Supplementary note: stepwise substitutions in a nanobody against an ASCH domain-containing protein

The target is an ASCH domain-containing protein from an unclassified member of the Caudoviricetes, and the binder is a nanobody.

Target sequence: MLYNFKAQFVPAIRSGDKRQTIRAPRKSRHVRPGETVHIYTGPRFQPKKVGEAPCIEVVTIQLNLNDRTIQAHTEDESGAVLQVWTRCGAIEGQHPDRLAQADGFKDWEEMRSWFAQTHGPAGEFRGVLIKWDYGRFYPA

Starting nanobody sequence: DVQLQESGGGLVQAGGSLRLSCAASGSISSIYAMGWWRQAPGKEREFVARINKYRDILLADSVKGRFTISIDSAENTLALQMNRLKPEDTAVYYCFAAEYYMYWGQGTQVTVSS

Folding the sequences together gives this model.
């Protein structure tokens, strides 16, 4: 499966700072665990390969881009919550800055703003979280 | 463009130590991260360690607790301290520098005898 990234993410992908991507649902299926993630950048008519790595996880993710108690969560196939990102200390979860940093942003505010700007000012984004194994990353 | 030169490889007995160095030169201001990959004969390349421009360190699980990565920013010289070496660590070690492009050194051989 081929995934294109904006140039701003390429240094973080090469360095392993970014080992995941969050994608909208689409007509063609997303990658499955054990399949190859092919990582590209550049315009559609002139794509440039960055590298490739095995996919290790694909789960449903919801981002709550408005001020909410829970900033994001992942779900299994049954809809059961797997992982939570929250600023609320009373809720079991990770700080949402951790999700943002894993996706190549400085912090949650940068990620939230990017998603709102890129996907419109919706209060929510629901898609898939795709993780790859950087330990087996093959640079192009 | 960036040029990378590795040094410090060699032959060592299991349990021993080696220190690898990688000097960067050329257009180095845009480098996001530097690190090490290795390749044993007949095997795929394997990530070892990297340090980014914020001094955040990433180590492969296979080397955690044994390898330490550091950078001398005044000299733009990357170092990899390899302790408690095992025969499995035998490989050509390649220094890399990452930015929009990827740059590689020519490699230095590390051989760990049992």
């Amino acid at each position: 499966m081929l995934y294109n990234f904006k140039a701003q993410f390429v240094p973080a992908i090469r360095s392993g700072d970014k080992r995941q991507t969050i994608r909208a649902p689409r007509k063609s299926r997303h990658v499955r665990p054990g399949e190859t993630v092919h990582i590209y950048t550049g315009p559609r008519f002139q794509p440039k390969k960055v590298g490739e790595a095995p996919c290790i996880e694909v789960v449903t993710i919801q981002l709550n881009l408005n001020d909410r108690t829970i900033q994001a969560h992942t779900e299994d196939e049954s809809g059961a919550v797997l992982q939570v990102w929250t600023r609320c200390g009373a809720i079991e979860g990770q700080h949402p800055d951790r999700l943002a940093q894993a996706d190549g942003f400085k912090d949650w505010e940068e990620m939230r703003s990017w998603f709102a700007q890129t996907h419109g000012p919706a209060g929510e984004f629901r898609g898939v979280l795709i993780k790859w194994d950087y330990g087996r990353f093959y640079p192009a | 463009d960036v040029q990378l030169q590795e040094s410090g490889g060699g032959l060592v007995q299991a349990g021993g130590s080696l220190r690898l160095s990688c000097a960067a030169s050329g257009s180095i201001s845009s480098i996001y991260a530097m690190g090490w990959w290795r390749q044993a004969p007949g095997k795929e390349r394997e990530f070892v360690a990297r340090i980014n421009k914020y001094r955040d360190i990433l180590l492969a699980d296979s080397v955690k607790g044994r390898f330490t990565i550091s950078i001398d920013s005044a000299e733009n010289t990357l170092a990899l301290q390899m302790n408690r070496l095992k025969p499995e660590d035998t490989a050509v070690y390649y220094c890399f520098a990452a930015e929009y492009y990827m740059y590689w050194g020519q490699g230095t051989q590390v051989t760990v005898s049992s």

All structures and all changes in binding described here are computed by a structure prediction model, not measured in the lab. Residues are numbered sequentially along each chain as shown, not by an antibody numbering scheme.

Step 1 applies L58I + Y101I to the starting nanobody. The pair is predicted to diminish binding severely, so the starting design remains the best design so far. In that design, L58 in CDR2 rests against Y134 of the target, while Y101 in CDR3 only grazes the target's R14. With both substitutions in place, the model no longer gives a dependable placement, so no new contacts can be read. Isoleucine is as greasy as leucine but branches closer to the backbone, so shape may matter at position 58, though the pair does not separate the two changes.

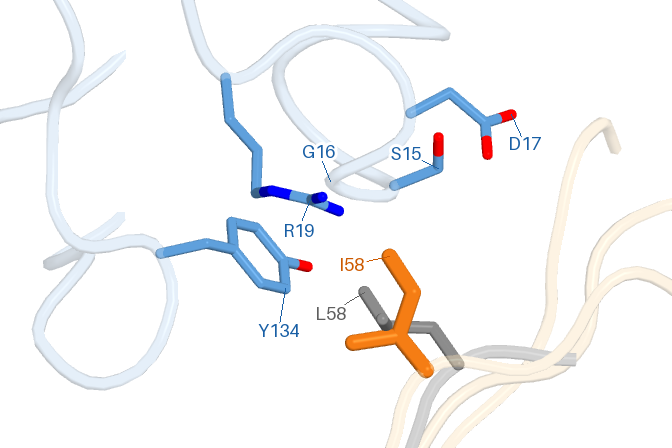
Close-up of L58I, with the old side chain in gray, the new one in orange and target residues S15, G16, D17, R19 and Y134 in blue. The close-ups each come from a single predicted structure, whose polar contacts are dashed; the discussion ignores those that don't recur across predictions.

Step 2 turns to neighbouring CDR3 positions with Y100S + Y101G, again on the starting design. Binding is predicted to weaken, plainly but not drastically, and the substitutions are not kept. Y100 lies against A7, V10 and T41 of the target, and its backbone hydrogen-bonds to R14. S100 keeps the backbone bond but loses all three side-chain contacts, while G101 still brushes R14 much as Y101 did. Elsewhere, the binder's Y32 loses its contact with D17, and R50 comes close to the like-charged R19. Serine is probably too small to replace the tyrosine ring, although a contribution from the glycine cannot be excluded.

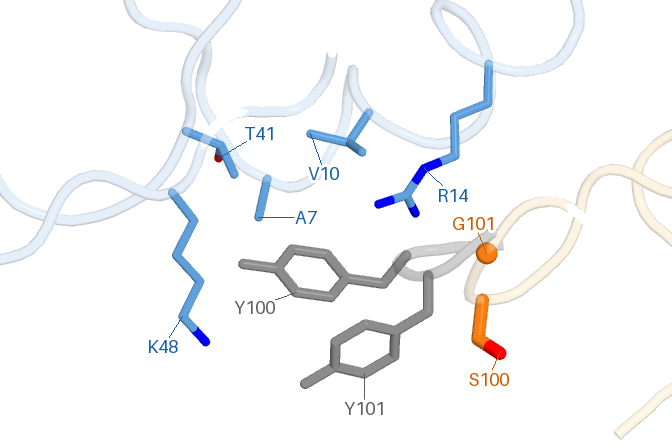
Close-up of Y100S + Y101G, with target residues A7, V10, R14, T41 and K48.

Step 3 combines R50F + Y100D on the starting design. The modelled interaction becomes far weaker, and the starting design stands. R50, in CDR2, forms a salt bridge with the target's D17, and its side chain hydrogen-bonds to the backbone of S15. Y100 makes the contacts described in step 2. The variant has no reliable modelled pose, so what F50 and D100 would touch is unknown. One likely problem is that phenylalanine has no charge to offer D17, but D100 may be equally to blame.

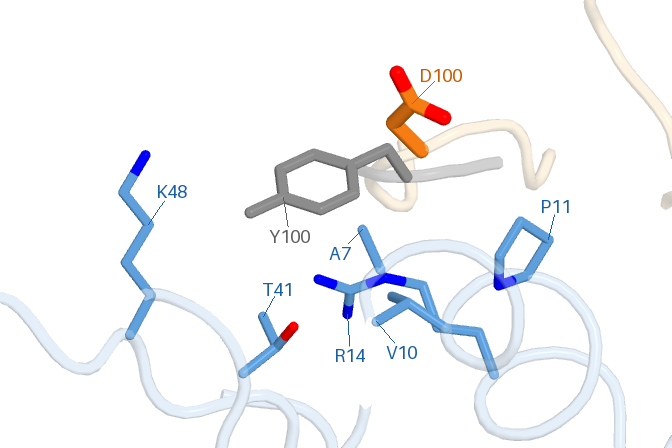
Close-up of Y100D, laid onto the earlier design's pose, with target residues A7, V10, P11, R14, T41 and K48.

Step 4 tests Y32R + N52M on the starting design. Together they are predicted to diminish binding severely, and neither is carried forward. Y32, in CDR1, touches P11, A12, S15 and D17 of the target and hydrogen-bonds to D17; N52, in CDR2, also hydrogen-bonds to D17. Once both are replaced, the model cannot place the binder with confidence. Methionine's nonpolar side chain is a poor substitute for asparagine's hydrogen bond, which may be part of the cause, but the effect of R32 cannot be told apart from it.

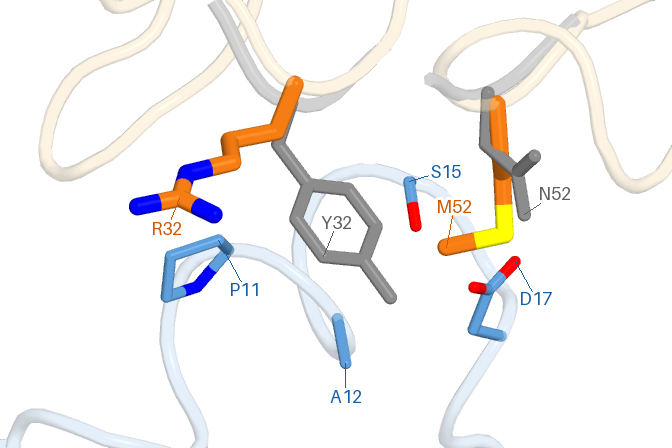
Close-up of Y32R + N52M, laid onto the earlier design's pose, with target residues P11, A12, S15 and D17.

Step 5 makes a single substitution, Y32I, in the starting design. It is predicted to boost binding, and the nanobody carrying I32 becomes the best design so far. The isoleucine keeps contact with P11 and S15 but gives up A12, D17 and the hydrogen bond to D17. Nearby, A33 of the binder now meets S15, while Y100 loses its contact with T41. On balance the list of contacts shrinks, so it does not explain the predicted gain.

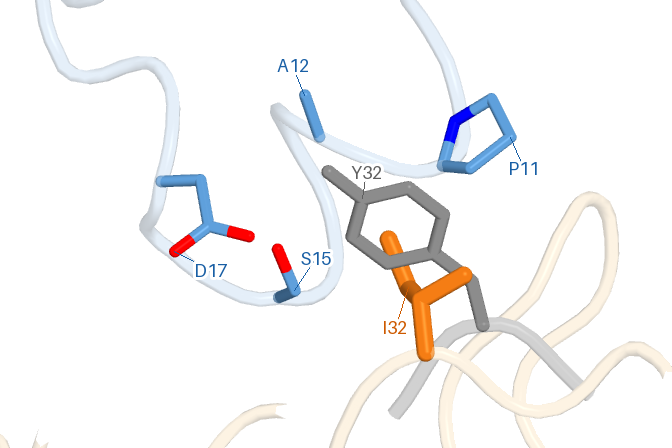
Close-up of Y32I, with target residues P11, A12, S15 and D17.

Step 6 starts from the I32 design and introduces L58Q + M102L. The modelled interaction gets much weaker, and the I32 design is retained. L58 still rests on the target's Y134, and M102, in CDR3, sits against R14 and P139. No trustworthy pose emerges for the double variant. Glutamine puts a polar group where a greasy side chain met an aromatic ring, a plausible source of trouble, but the part played by L102 is unresolved.

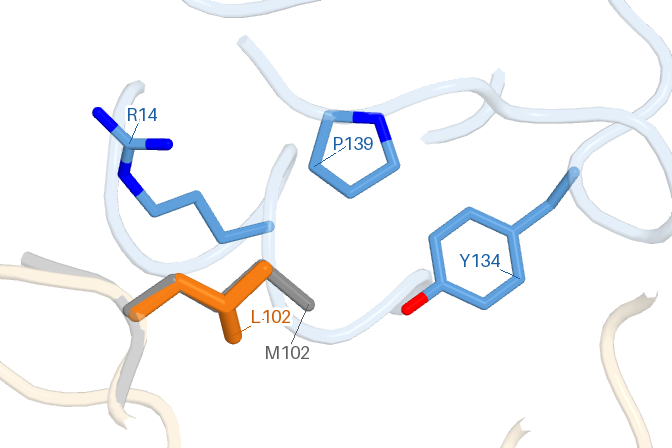
Close-up of M102L, laid onto the earlier design's pose, with target residues R14, Y134 and P139.

Step 7 places R50H + L58F in the I32 design. A large loss of binding is predicted, and the best design so far does not change. Before the substitutions, R50 bridges to D17 and bonds to the backbone of S15, despite lying near the like-charged R19, and L58 covers Y134. Afterwards the model offers no confident arrangement. Histidine is mostly uncharged at neutral pH, so it may be a weaker partner for D17; whether F58 does further harm cannot be judged from the pair.

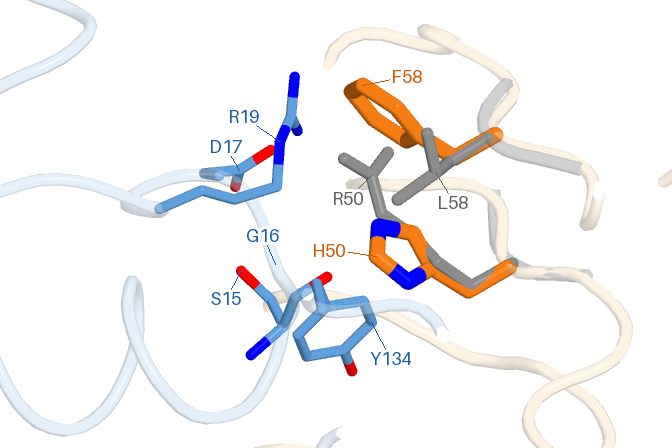
Close-up of R50H + L58F, laid onto the earlier design's pose, with target residues S15, G16, D17, R19 and Y134.

Step 8 tries I32M + E99F on the I32 design. Predicted binding is essentially unchanged, and the I32 design is kept. M32 reaches P11, A12, S15 and D17, two more target residues than I32 does. In CDR3, E99 only skims P11 and R14, whereas F99 settles against P11. These added contacts bring no predicted benefit, and the contacts themselves do not show why.

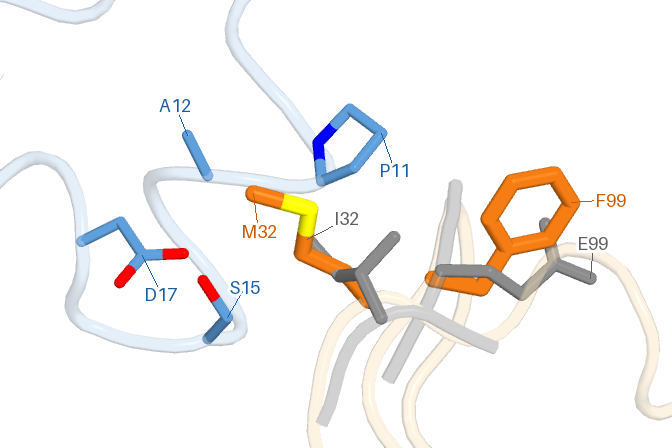
Close-up of I32M + E99F, with target residues P11, A12, S15 and D17.

Step 9 pairs I32Y + E99D, returning the original tyrosine to position 32 of the I32 design. The model sees no meaningful difference, so I32 stays. Y32 regains A12, D17 and its hydrogen bond to D17, while D99 lightly touches V10, P11 and R14. The binder's R50 and Y100 recover contacts with S15 and T41 respectively, and A98 loses S15. Since tyrosine looked weaker than isoleucine in step 5, E99D may offset some of that difference, but this is only an inference from a pair.

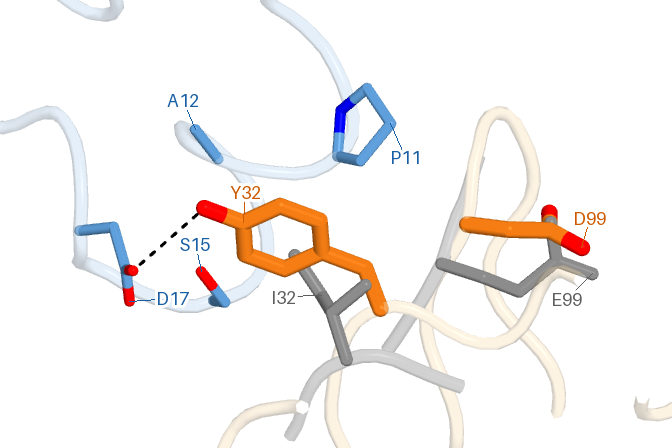
Close-up of I32Y + E99D, with target residues P11, A12, S15 and D17.

Step 10 makes the single substitution D56W in the I32 design. Predicted binding holds level, and W56 is not adopted. D56, in CDR2, has no lasting contact with the target; W56 lies against Q101. A single new contact of this kind seems too little to shift the prediction.

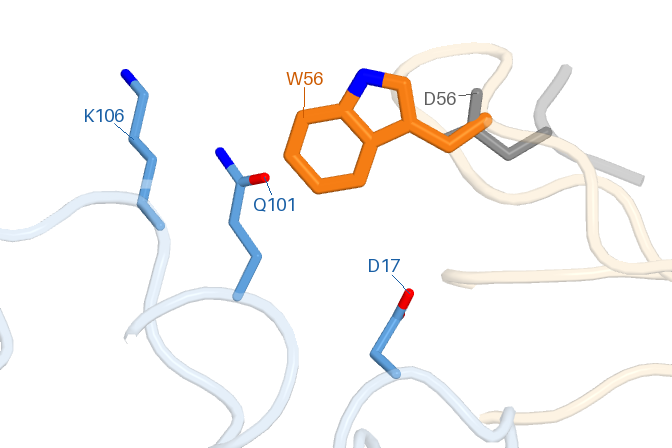
Close-up of D56W, with target residues D17, Q101 and K106.

Step 11 brings in I32F + D56W together, again on the I32 design. The pair is predicted to boost binding greatly, and the design with F32 and W56 becomes the best design so far. F32 spans P11, A12, S15 and D17, and W56 now touches K106 as well as Q101. Three other CDR2 residues also gain contacts: R50 with S15, N52 with D17 and Y54 with K106. In exchange, A33 loses S15, F47 loses G135 and M102 loses P139. Because W56 alone changed nothing in step 10, the gain appears to need F32, acting either by itself or together with the tryptophan.

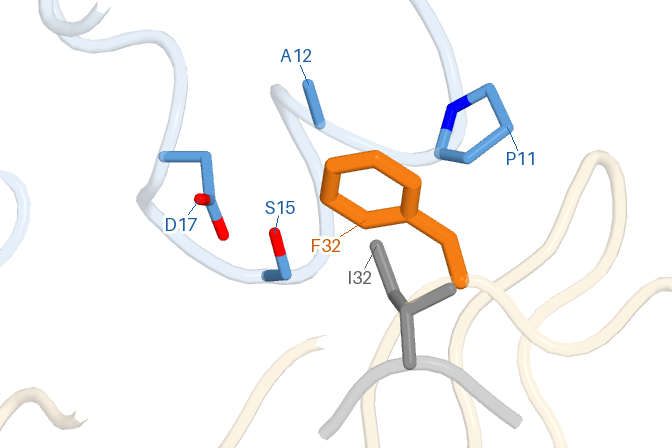
Close-up of I32F, with target residues P11, A12, S15 and D17.

Step 12 substitutes R50K in the design with F32 and W56. The predicted strength of binding stays about the same, and R50 is retained. K50 keeps the salt bridge with D17 but drops the hydrogen bond to the backbone of S15 and the contact with that residue. It also no longer sits close to R19. The shared positive charge probably accounts for much of the tolerance here.

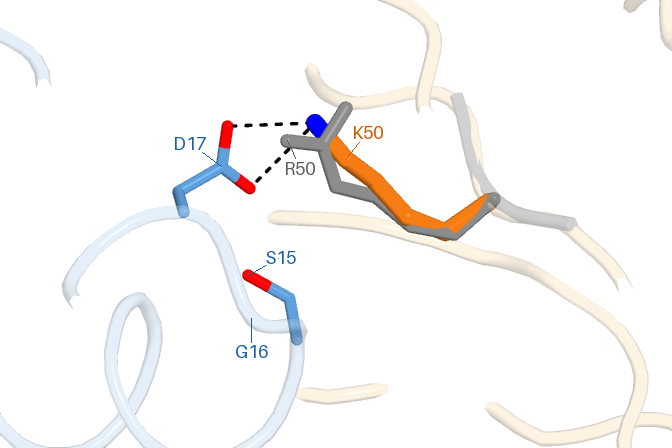
Close-up of R50K, with target residues S15, G16 and D17.

Step 13 adds F96V + E99S to the design with F32 and W56. The modelled interaction gets stronger, and both substitutions are carried forward. F96 merely grazes R14 and S15, and V96 has no steady contact with the target. E99 loses its backbone hydrogen bond to R14, leaving S99 with only light touches on V10, P11 and R14. Meanwhile M102 and W104 gain P139, and R45 loses it. These mixed changes do not clearly explain the improvement, nor do they show which substitution matters.

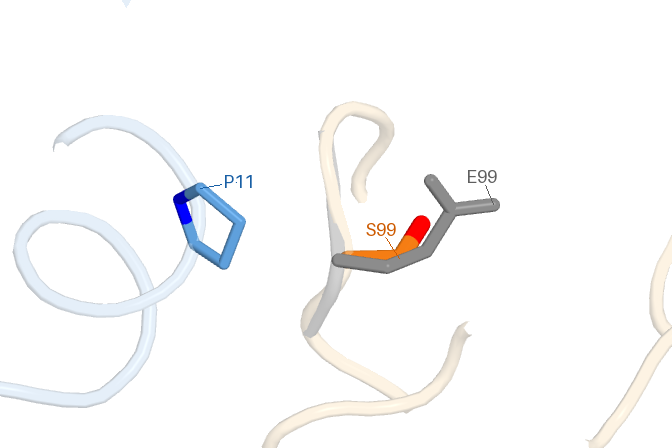
Close-up of E99S, with target residue P11.

Step 14 builds on the design with F32, W56, V96 and S99, adding L58E + Y101N. Binding is predicted to fall sharply, and the additions are dropped. E58 forms a salt bridge with the target's R19 and N101 a hydrogen bond with K48, while R50 gains contacts with G16 and D17. Against this, the contact between L58 and Y134 disappears, as do those of W37 with F137 and W104 with P139. The new polar contacts apparently do not repay the loss of greasy and aromatic ones.

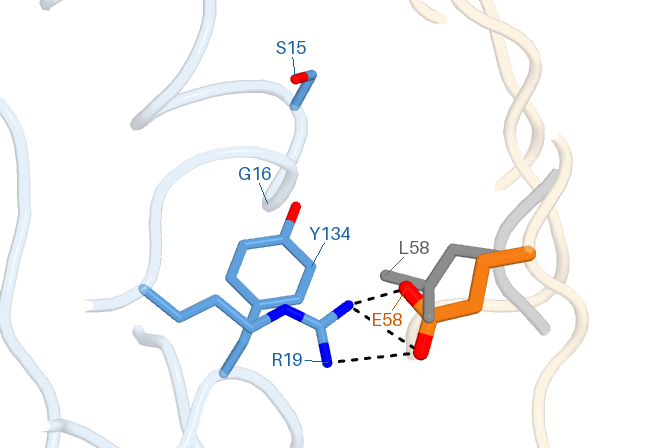
Close-up of L58E, with target residues S15, G16, R19 and Y134.

Step 15 makes one substitution, Y54L, in the same parent. It is predicted to diminish binding severely, and Y54 is kept. The tyrosine, in CDR2, lies against the target's K106; for the leucine variant, the model finds no pose firm enough to interpret. Leucine lacks the aromatic ring, which may be what K106 favors, though one contact seems a modest basis for so large a predicted loss.

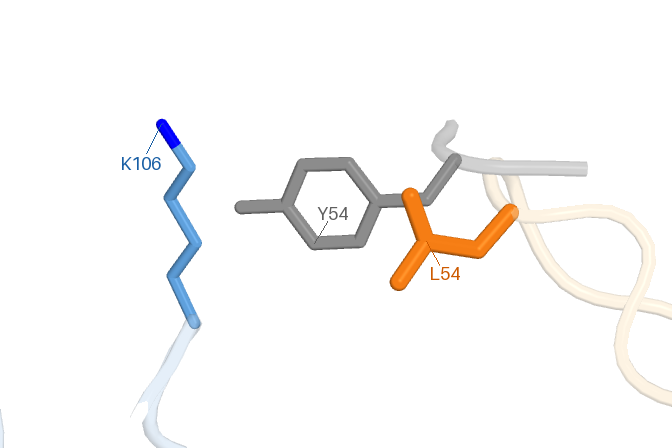
Close-up of Y54L, with target residue K106.

Step 16 applies F32S + M102Y, still to the design from step 13. The modelled interaction weakens greatly, and the parent remains the best design so far. S32 retains only P11 of the four target residues F32 touches. Y102 makes hydrogen bonds to Y134 and to the backbone of R14, and it lies against R14, F137 and P139. R50 exchanges its contact with S15 for a hydrogen bond to the backbone of G16, A33 gains S15, and both Y54 and W56 lose K106. Serine's small size probably costs more than the new bonds at position 102 return, but the pair leaves this open.

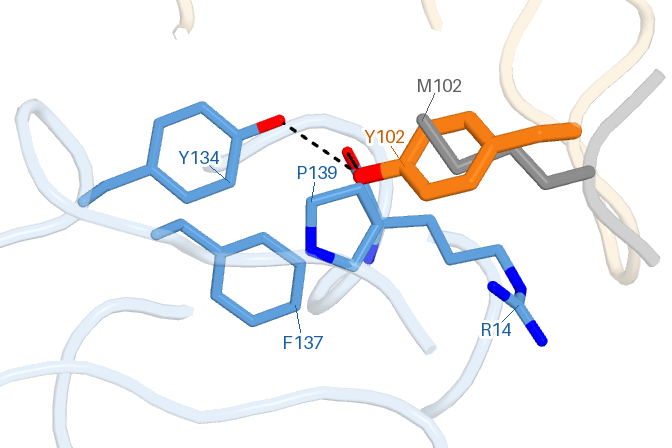
Close-up of M102Y, with target residues R14, Y134, F137 and P139.

Step 17 tests Y100E + M102N, also on the design from step 13. A severe loss of binding is predicted, and neither substitution is kept. Y100 covers A7, V10 and T41 while its backbone bonds to R14, and M102 sits against R14 and P139. The model gives no dependable pose for the variant. Both replacements are more polar than the residues they displace, which may suit these largely nonpolar contacts poorly.

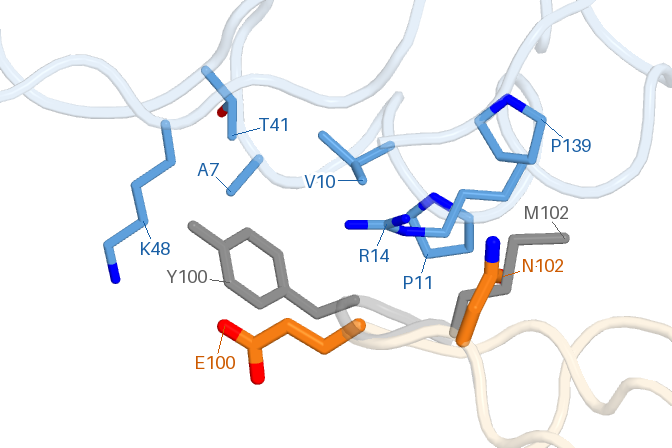
Close-up of Y100E + M102N, with target residues A7, V10, P11, R14, T41, K48 and P139.

The best design overall is therefore the one reached at step 13. It differs from the starting nanobody by Y32F, D56W, F96V and E99S, and its predicted binding is far stronger.

Final nanobody sequence: DVQLQESGGGLVQAGGSLRLSCAASGSISSIFAMGWWRQAPGKEREFVARINKYRWILLADSVKGRFTISIDSAENTLALQMNRLKPEDTAVYYCVAASYYMYWGQGTQVTVSS

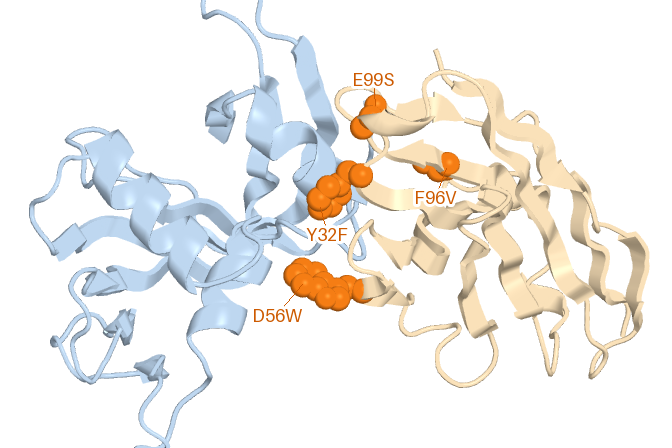
The whole final complex, with the target in pale blue, the binder in pale orange and the side chains that differ from the start shown as orange spheres.

Taken together, the predictions favor a binder that meets this target with greasy and aromatic side chains around a few well-placed polar ones. At position 32, facing P11, A12, S15 and D17, phenylalanine appears in the strongest designs. Isoleucine is predicted to beat tyrosine in a direct comparison, while arginine and serine appear only in pairs predicted to bind far more weakly. Position 56 can take a tryptophan, which reaches Q101 and K106, but its benefit is seen only alongside F32.

Position 50 favors a positive charge opposite D17: lysine does as well as arginine, whereas the pairs containing phenylalanine or histidine lose badly. N52 and Y54 are best left alone, with firmer evidence for Y54, which was tested singly. Leucine at 58, against Y134, looks hard to replace, since every pair that changes it is predicted to be far weaker. Tyrosine at 100 reaches A7, V10 and T41, and small or acidic replacements there accompany losses. Methionine at 102, near R14 and P139, likewise appears worth keeping, though it was never changed alone.

Position 99 is more forgiving, with serine present in the final design, but its share of the credit cannot be separated from that of V96. The main things to avoid are polar or acidic side chains in place of L58 or Y100, and the loss of positive charge at position 50. A new hydrogen bond or salt bridge is not, by itself, a sign of better predicted binding here.